An antibody Fv against a clostridial DUF1659 protein

An arginine on one strand of the target, a DUF1659 domain-containing protein from Clostridia, met both chains of the starting antibody Fv, offering a charge to pair with and a long side chain to lie against. All structures here were computed, and every verdict on binding came from a prediction about the interface, not from a measurement.

Target sequence: MAVTATKNPSGLKIRFDCGLDDVTGKTKVKSRTYSNVDPEATNDDVYAVGAVIASLQNNTLLEVAIIDNTTLSE

Starting Fv: VH: EVQLVQSGAEVKKPGSSVKVSCKASGYDFTINFMHWVRQAPGQGLEWIGEILHVLRFRKYNQKFKDRATLTVDKSTSTAYMELSSLRSEDTAVYYCARGVFLGTAFYMDVWGQGTLVTVSS VL: DIQMTQSPSSVSASVGDRVTITCKASQSIEDYLAWYQQKPGKSPKLLIYKGNNLASGVPSRFSDSGSGTDFTLTISSLQPEDFATYFCQQDYDDTTTFGGGTKVEIK

Heavy- and light-chain residues carry the prefixes H: and L:, and target residues carry none. Numbering is sequential along each chain, not by an antibody scheme.

That arginine, Arg32, formed a salt bridge with L:Asp91. CDR-H3 spanned the strand residues around it and the helical Ile53 and Leu56, while CDR-H2 covered a patch including Tyr34, Asp38 and Val49. Each step mutated the reference, meaning the best design so far.

Step 1 made H:Val54Arg in CDR-H2, where the valine rested against Asp45. The prediction for this variant was that it bound about the same, so the reference stood. The arginine formed a salt bridge with Asp45, but H:Phe33 and H:Phe57 lost contact with Tyr34, which may have cancelled the benefit.

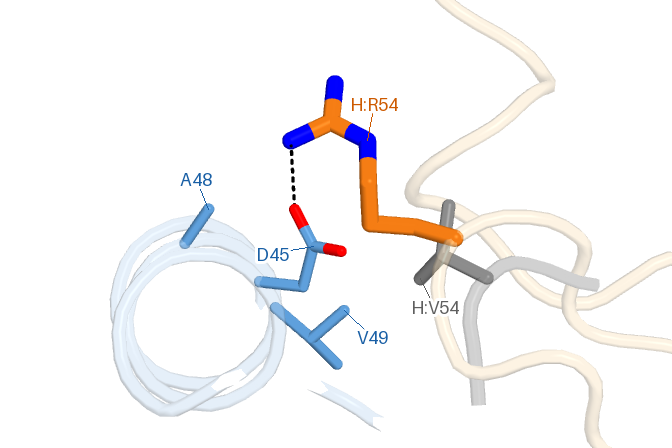
H:Val54Arg, with the old side chain gray, the new one orange, and target residues Asp45, Ala48 and Val49 blue. Only one of the repeated predictions is pictured each time, with dashes for its possible hydrogen bonds; the discussion ignores those that don't recur across predictions.

Step 2 combined H:Asn32Tyr in CDR-H1 with H:Val100Ile in CDR-H3. The asparagine had grazed Val52 and Leu56, and the valine had leaned on Leu56. Next to the reference, the variant was predicted to bind about equally well, and it was not kept. The tyrosine settled against Val52 while the isoleucine had no lasting contact, possibly an even trade.

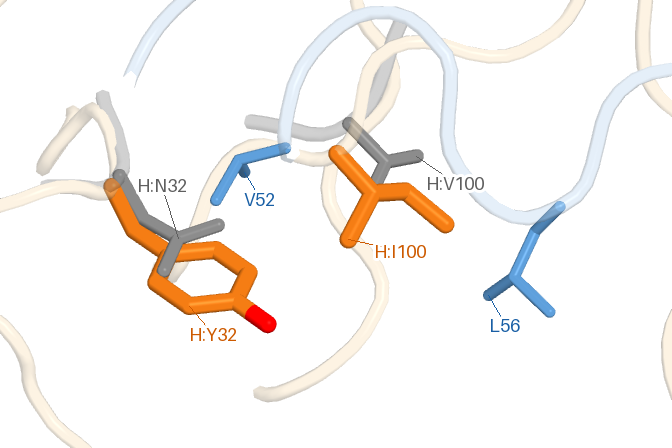
H:Asn32Tyr and H:Val100Ile beside target Val52 and Leu56.

Step 3 paired H:Leu102Phe with H:Asp109Ser, both in CDR-H3. The leucine had touched Leu56, while the aspartate had no regular partner on the target. The modelled grip was tighter than before, and this became the reference. The phenylalanine only brushed Gln57 and Asn58, but H:Gly103 gained a backbone hydrogen bond to Gln57, and H:Thr104 packed against Ser31 and Arg32. The loop seemed better seated, though this step could not credit either mutation alone.

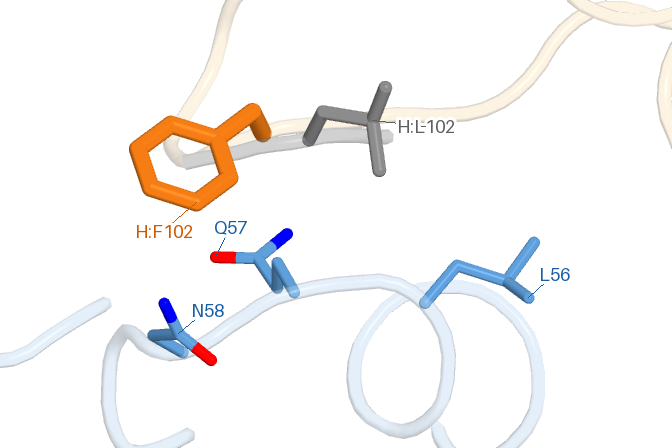
H:Leu102Phe with target Leu56, Gln57 and Asn58.

Step 4 tried H:Leu55Asn in CDR-H2. The leucine sat among Val37, Asp45, Val46 and Val49, its backbone hydrogen-bonded to that of Asp38. Here the prediction was weaker binding. The variant could not be placed reliably on the target, so its contacts were unknown, but a polar amide would plausibly suit a cluster of valines poorly.

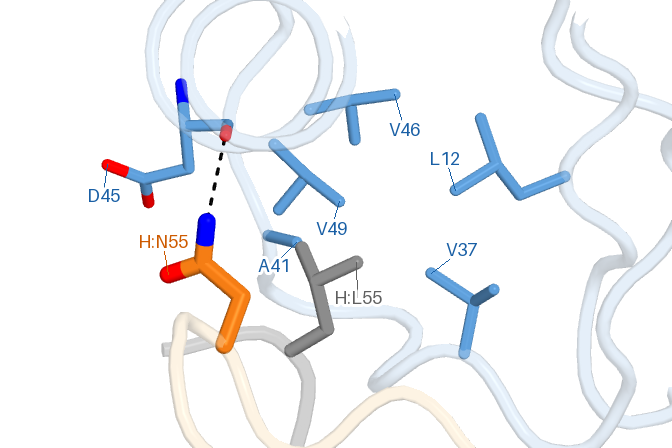
H:Leu55Asn with target Leu12, Val37, Ala41, Asp45, Val46 and Val49.

Step 5 made the neighbouring mutation H:Arg56Thr, at a residue salt-bridged to Asp38. Compared with the reference, the variant was expected to bind worse. Threonine still touched Asp38 and hydrogen-bonded to it, but a neutral hydroxyl probably could not replace the charge pairing. The bond from H:Gly103 to Gln57 also disappeared.

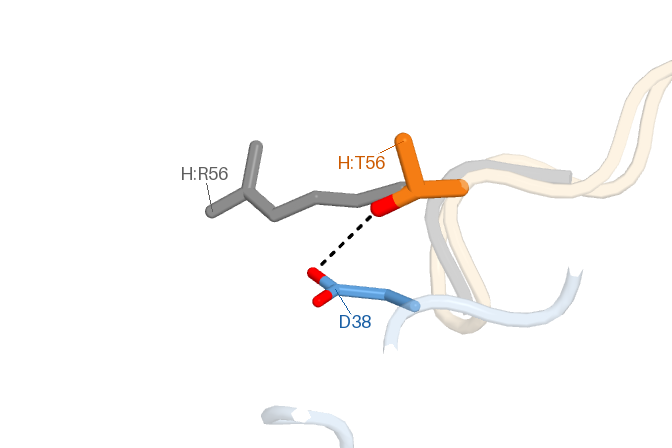
H:Arg56Thr beside target Asp38.

Step 6 joined H:Ile31Val in CDR-H1 to L:Gly51Ala in CDR-L2. The isoleucine lay against Val52, and the glycine made no consistent target contact. The computed hold was tighter, and both mutations entered the reference. Valine kept the Val52 contact, and alanine stayed off the target. H:Arg98 and H:Phe101 gained Leu56 and H:Phe102 gained Asn59, while H:Val100 slipped from Leu56 and H:Thr104 from Lys30. Either mutation might have helped indirectly by resettling CDR-H3.

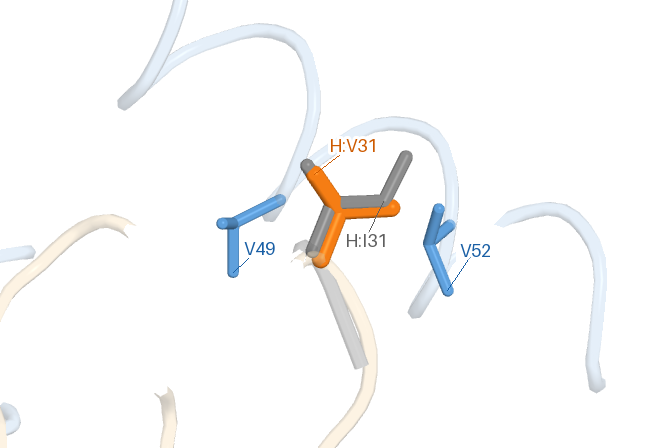
H:Ile31Val with target Val49 and Val52.

Step 7 introduced H:Phe33Leu and H:Val100Glu. The CDR-H1 phenylalanine packed against Tyr34, and the valine now only skimmed Leu56. The verdict was much weaker predicted binding, with no dependable model of the complex. Losing an aromatic contact or putting a charge near a hydrophobic helix face could each have been responsible.

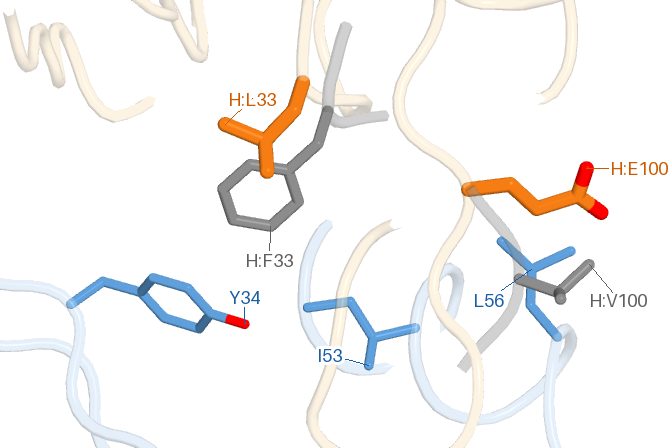
H:Phe33Leu and H:Val100Glu with target Tyr34, Ile53 and Leu56.

Step 8 tested H:Asn32Phe, returning to the asparagine at the fringe of Val52 and Leu56. Against the reference, it was predicted to bind worse. The ring packed on both residues, but among other shifts H:Arg98 and H:Phe101 lost Leu56, and H:Phe57 lost Tyr34. As with the earlier tyrosine, a ring here seemed to gain contacts at the expense of others.

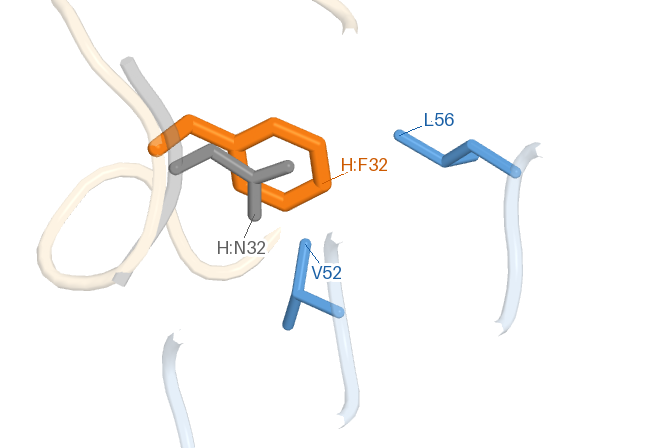
H:Asn32Phe beside target Val52 and Leu56.

Step 9 put H:Leu55Trp into the valine-lined patch beside Asp45. The modelled grip was looser than before. Tryptophan kept the valines and the Asp38 backbone bond, left Asp45, and reached Leu12, Ile14 and Tyr34. Meanwhile H:Arg98 and H:Phe101 lost Leu56, and H:Phe102 lost Asn59. The extra bulk may have unsettled CDR-H3, suggesting that this position needed a matching size as well as hydrophobicity.

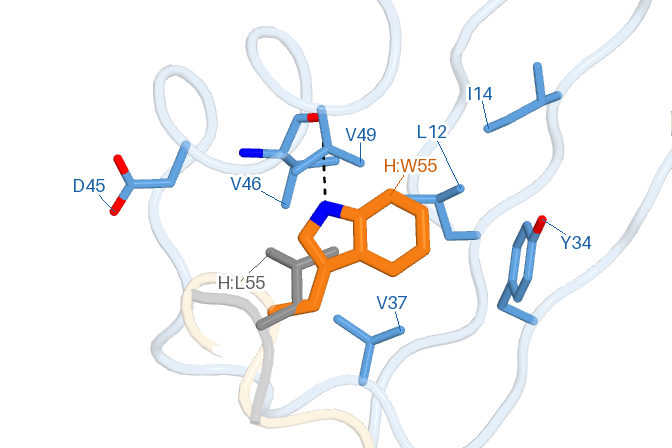
H:Leu55Trp among target Leu12, Ile14, Tyr34, Val37, Asp45, Val46 and Val49.

Step 10 made H:Gly103Ser and H:Thr104Ser in CDR-H3. The glycine had a backbone hydrogen bond to Gln57, and the threonine had one to Arg32 while lying against Phe16, Ser31 and Arg32. This pair came out as binding far worse in the prediction. H:Ser103 bonded to Asn59 instead, and H:Ser104 kept its backbone bond but none of the packing. Losing glycine's backbone freedom, threonine's methyl group or both could explain the drop.

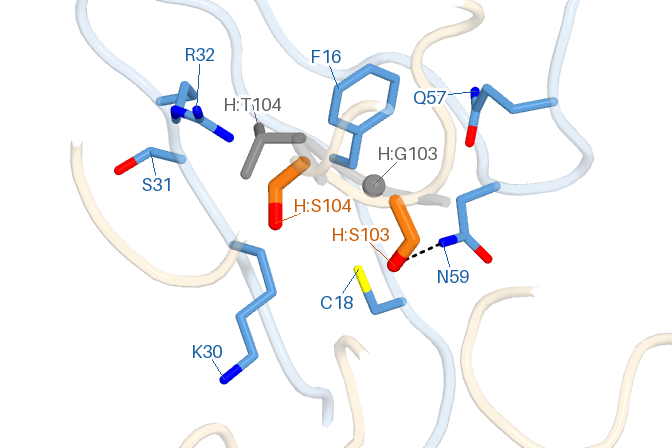
H:Gly103Ser and H:Thr104Ser with target Phe16, Ser31, Arg32, Gln57, Asn59 and neighbours.

Step 11 coupled H:Phe57Val in CDR-H2 with L:Glu30Pro in CDR-L1. The ring had covered Tyr34 and Ser35, and the glutamate had formed a salt bridge with Lys30. Relative to the reference, computed binding was worse. Valine touched Val37 instead, and proline found no stable partner. Either the lost aromatic packing or the lost charge pair could have mattered.

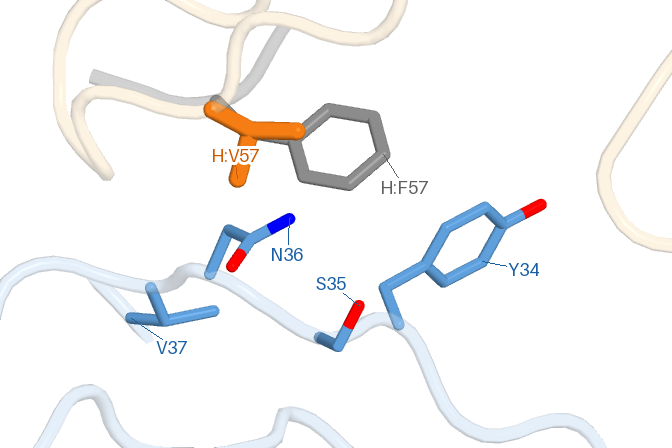
H:Phe57Val with target Tyr34, Ser35, Asn36 and Val37.

Step 12 made H:Gly99Ala, at a CDR-H3 residue in glancing contact with Leu56. The predicted grip was far tighter, and the variant became the reference. Alanine likewise only grazed Leu56, and H:Thr104 lost Phe16, so the contacts did not explain the gain. Alanine allows fewer backbone conformations than glycine and may have steadied the loop in its bound shape.

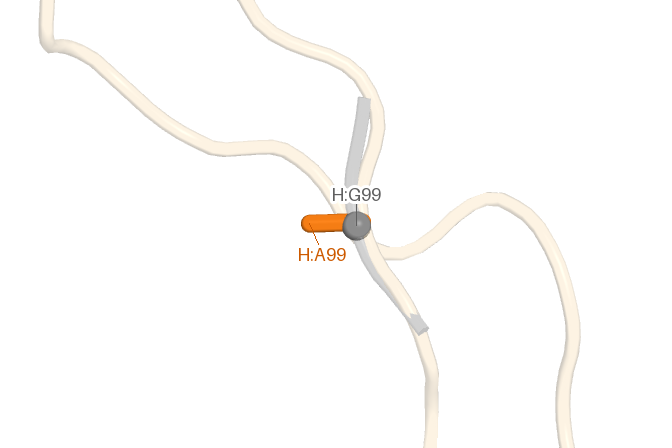
H:Gly99Ala, with no target residue near enough to be drawn.

Step 13 tried H:Phe101Lys. This CDR-H3 ring lay against Ile53, Leu56 and Gln57, with a hydrogen bond joining its backbone to that of Leu56. The result was much poorer predicted binding, and no trustworthy placement emerged. A flexible, charged side chain was probably a poor substitute on this hydrophobic end of the helix.

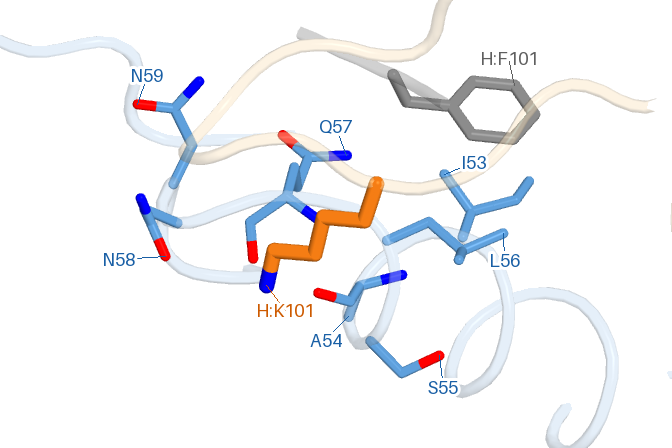
H:Phe101Lys, laid onto the earlier design's pose, with target residues Ile53 through Asn59.

Step 14 made H:Leu52Phe in CDR-H2, where leucine rested on Val49. Next to the reference, the variant was expected to bind far worse. Its position on the target was uncertain, so one can only infer that the larger, rigid ring did not fit the leucine's space.

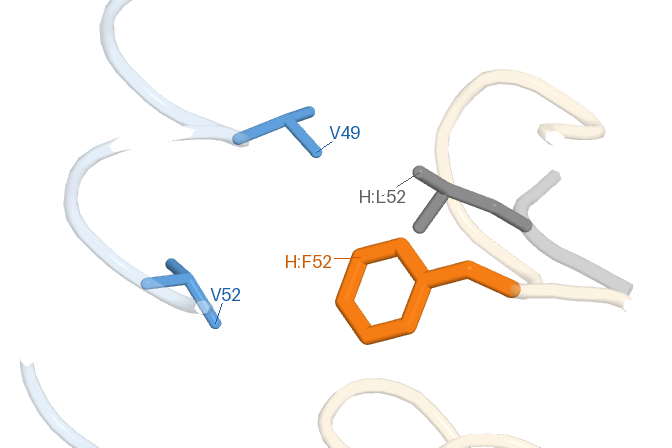
H:Leu52Phe beside target Val49 and Val52.

Step 15 restored a starting residue with H:Phe102Leu, the ring by then packing against Cys18 and Asn59. The modelled hold was far looser. Leucine merely brushed Leu56 and Gln57, H:Phe101 lost both its packing and its backbone bond with Leu56, and H:Phe33 lost Ile53. This isolated one mutation from step 3 and suggested that, in this background, the ring helped hold its neighbours in place.

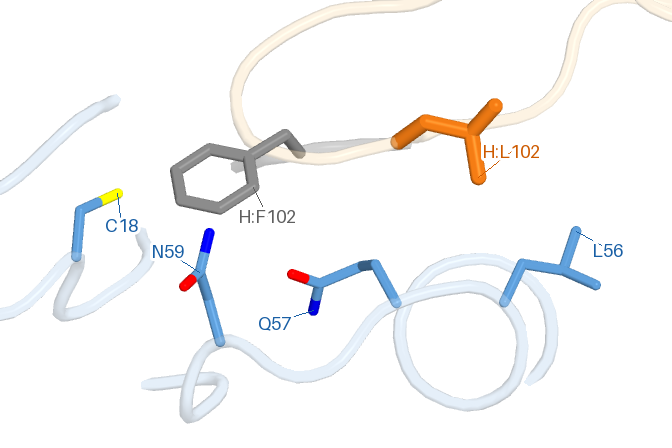
H:Phe102Leu with target Cys18, Leu56, Gln57 and Asn59.

Step 16 tested H:Thr104Ser alone, with the threonine now against Ile14, Ser31 and Arg32. The prediction this time was much weaker binding. Serine retained the backbone bond to Arg32 but lost the packing, and H:Phe101 again let go of Leu56. Threonine's extra methyl group thus appeared to anchor the loop on the strands, and its loss may have been enough to explain step 10.

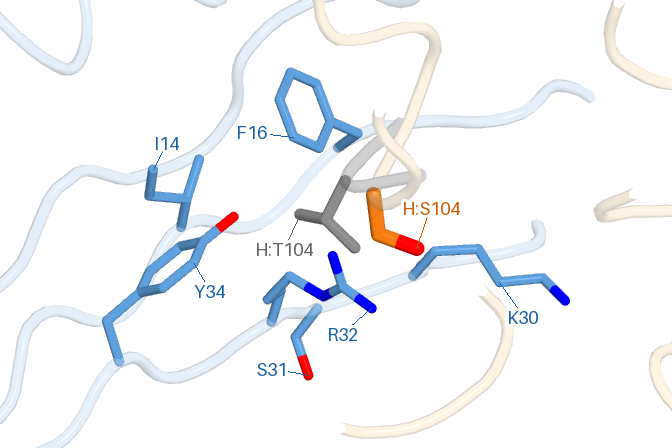
H:Thr104Ser with target Ile14, Phe16, Lys30, Ser31, Arg32 and Tyr34.

Step 17 made L:Leu33Phe, at a CDR-L1 position without sustained target contact. Compared with the reference, it was predicted to bind better, and it was carried forward. The phenylalanine also stayed off the target, but H:Thr104 regained Phe16 and L:Asp94 came against Arg32. The benefit was presumably indirect, perhaps through repacking within the Fv.

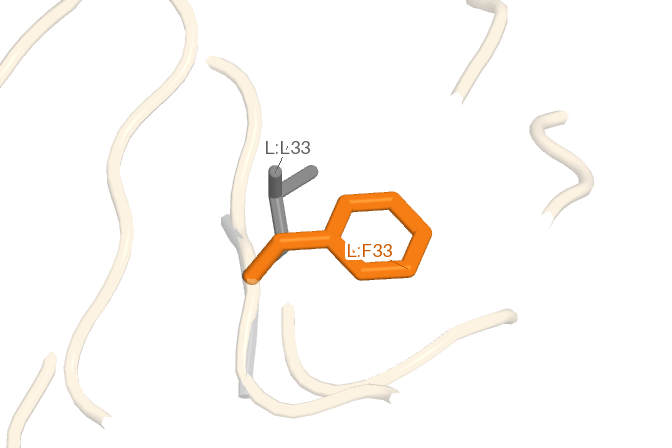
L:Leu33Phe, with no target residue close enough to appear.

Step 18 applied H:Phe102Leu to this new reference, where the ring still met Cys18 and Asn59. The computed grip was again far looser. Leucine only skimmed Leu56 and Gln57, and the Fv shifted on the target. Despite some new packing elsewhere, H:Phe101 lost its backbone bond to Leu56, H:Phe33 lost Ile53, and H:Glu50 lost a salt bridge with Arg32. The repeat strengthened the inference that the ring supported the wider interface.

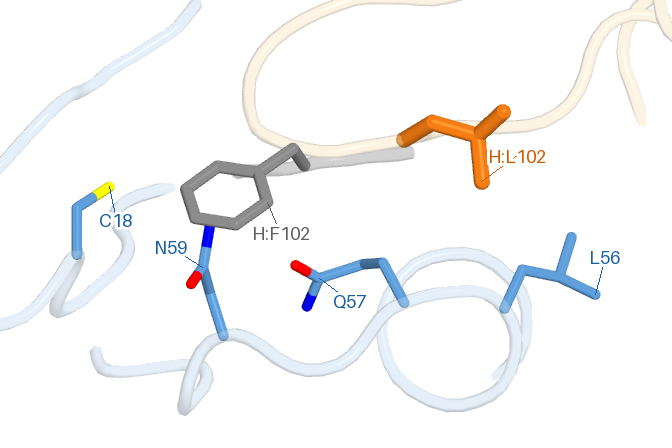
H:Phe102Leu beside target Cys18, Leu56, Gln57 and Asn59.

The best design overall came from step 17 and carried H:Ile31Val, H:Gly99Ala, H:Leu102Phe, H:Asp109Ser, L:Leu33Phe and L:Gly51Ala. It was predicted to bind far better than the start, with a confidently modelled interface.

Final Fv: VH: EVQLVQSGAEVKKPGSSVKVSCKASGYDFTVNFMHWVRQAPGQGLEWIGEILHVLRFRKYNQKFKDRATLTVDKSTSTAYMELSSLRSEDTAVYYCARAVFFGTAFYMSVWGQGTLVTVSS VL: DIQMTQSPSSVSASVGDRVTITCKASQSIEDYFAWYQQKPGKSPKLLIYKANNLASGVPSRFSDSGSGTDFTLTISSLQPEDFATYFCQQDYDDTTTFGGGTKVEIK

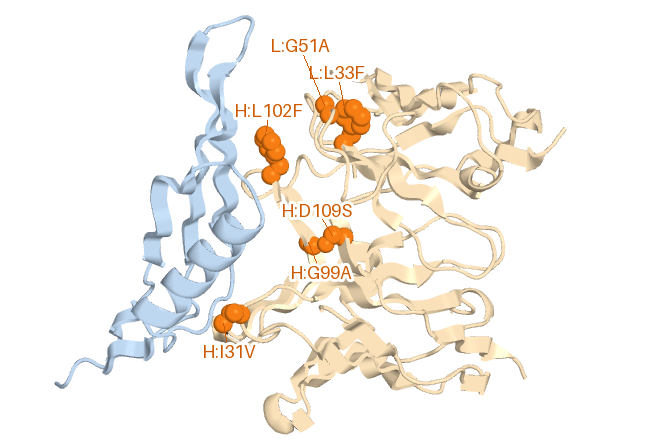
The whole final complex, with the target pale blue, the binder pale orange, and side chains that differ from the start as orange spheres.

For this target, the predictions favored a largely hydrophobic interface carried by the heavy chain. In CDR-H3, that meant H:Phe101 on Ile53 and Leu56, the aromatic H:Phe102 against Cys18 and Asn59, and the branched H:Thr104 on Ile14, Phe16, Ser31 and Arg32, with H:Gly103 bonding to Gln57 between them. In CDR-H2, they favored medium-sized aliphatic side chains, H:Leu52 on Val49 and H:Leu55 in the valine cluster. They also preferred the positive H:Arg56 beside Asp38, although that salt bridge was absent from the final model. The rings of H:Phe33 and H:Phe57 on Tyr34 looked worth keeping, but each was changed only alongside another mutation. Arg32 ended up paired with the acidic H:Glu50.

The predictions also rewarded H:Ala99 and L:Phe33, which had little or no target contact and probably shaped the loops. They disfavored polar or charged replacements for H:Leu55 and H:Phe101, large rings in place of H:Leu52 and H:Leu55, phenylalanine in place of H:Asn32, and trimming H:Phe102 or H:Thr104. New contacts at a mutated residue did not by themselves improve predicted binding when established ones were lost elsewhere.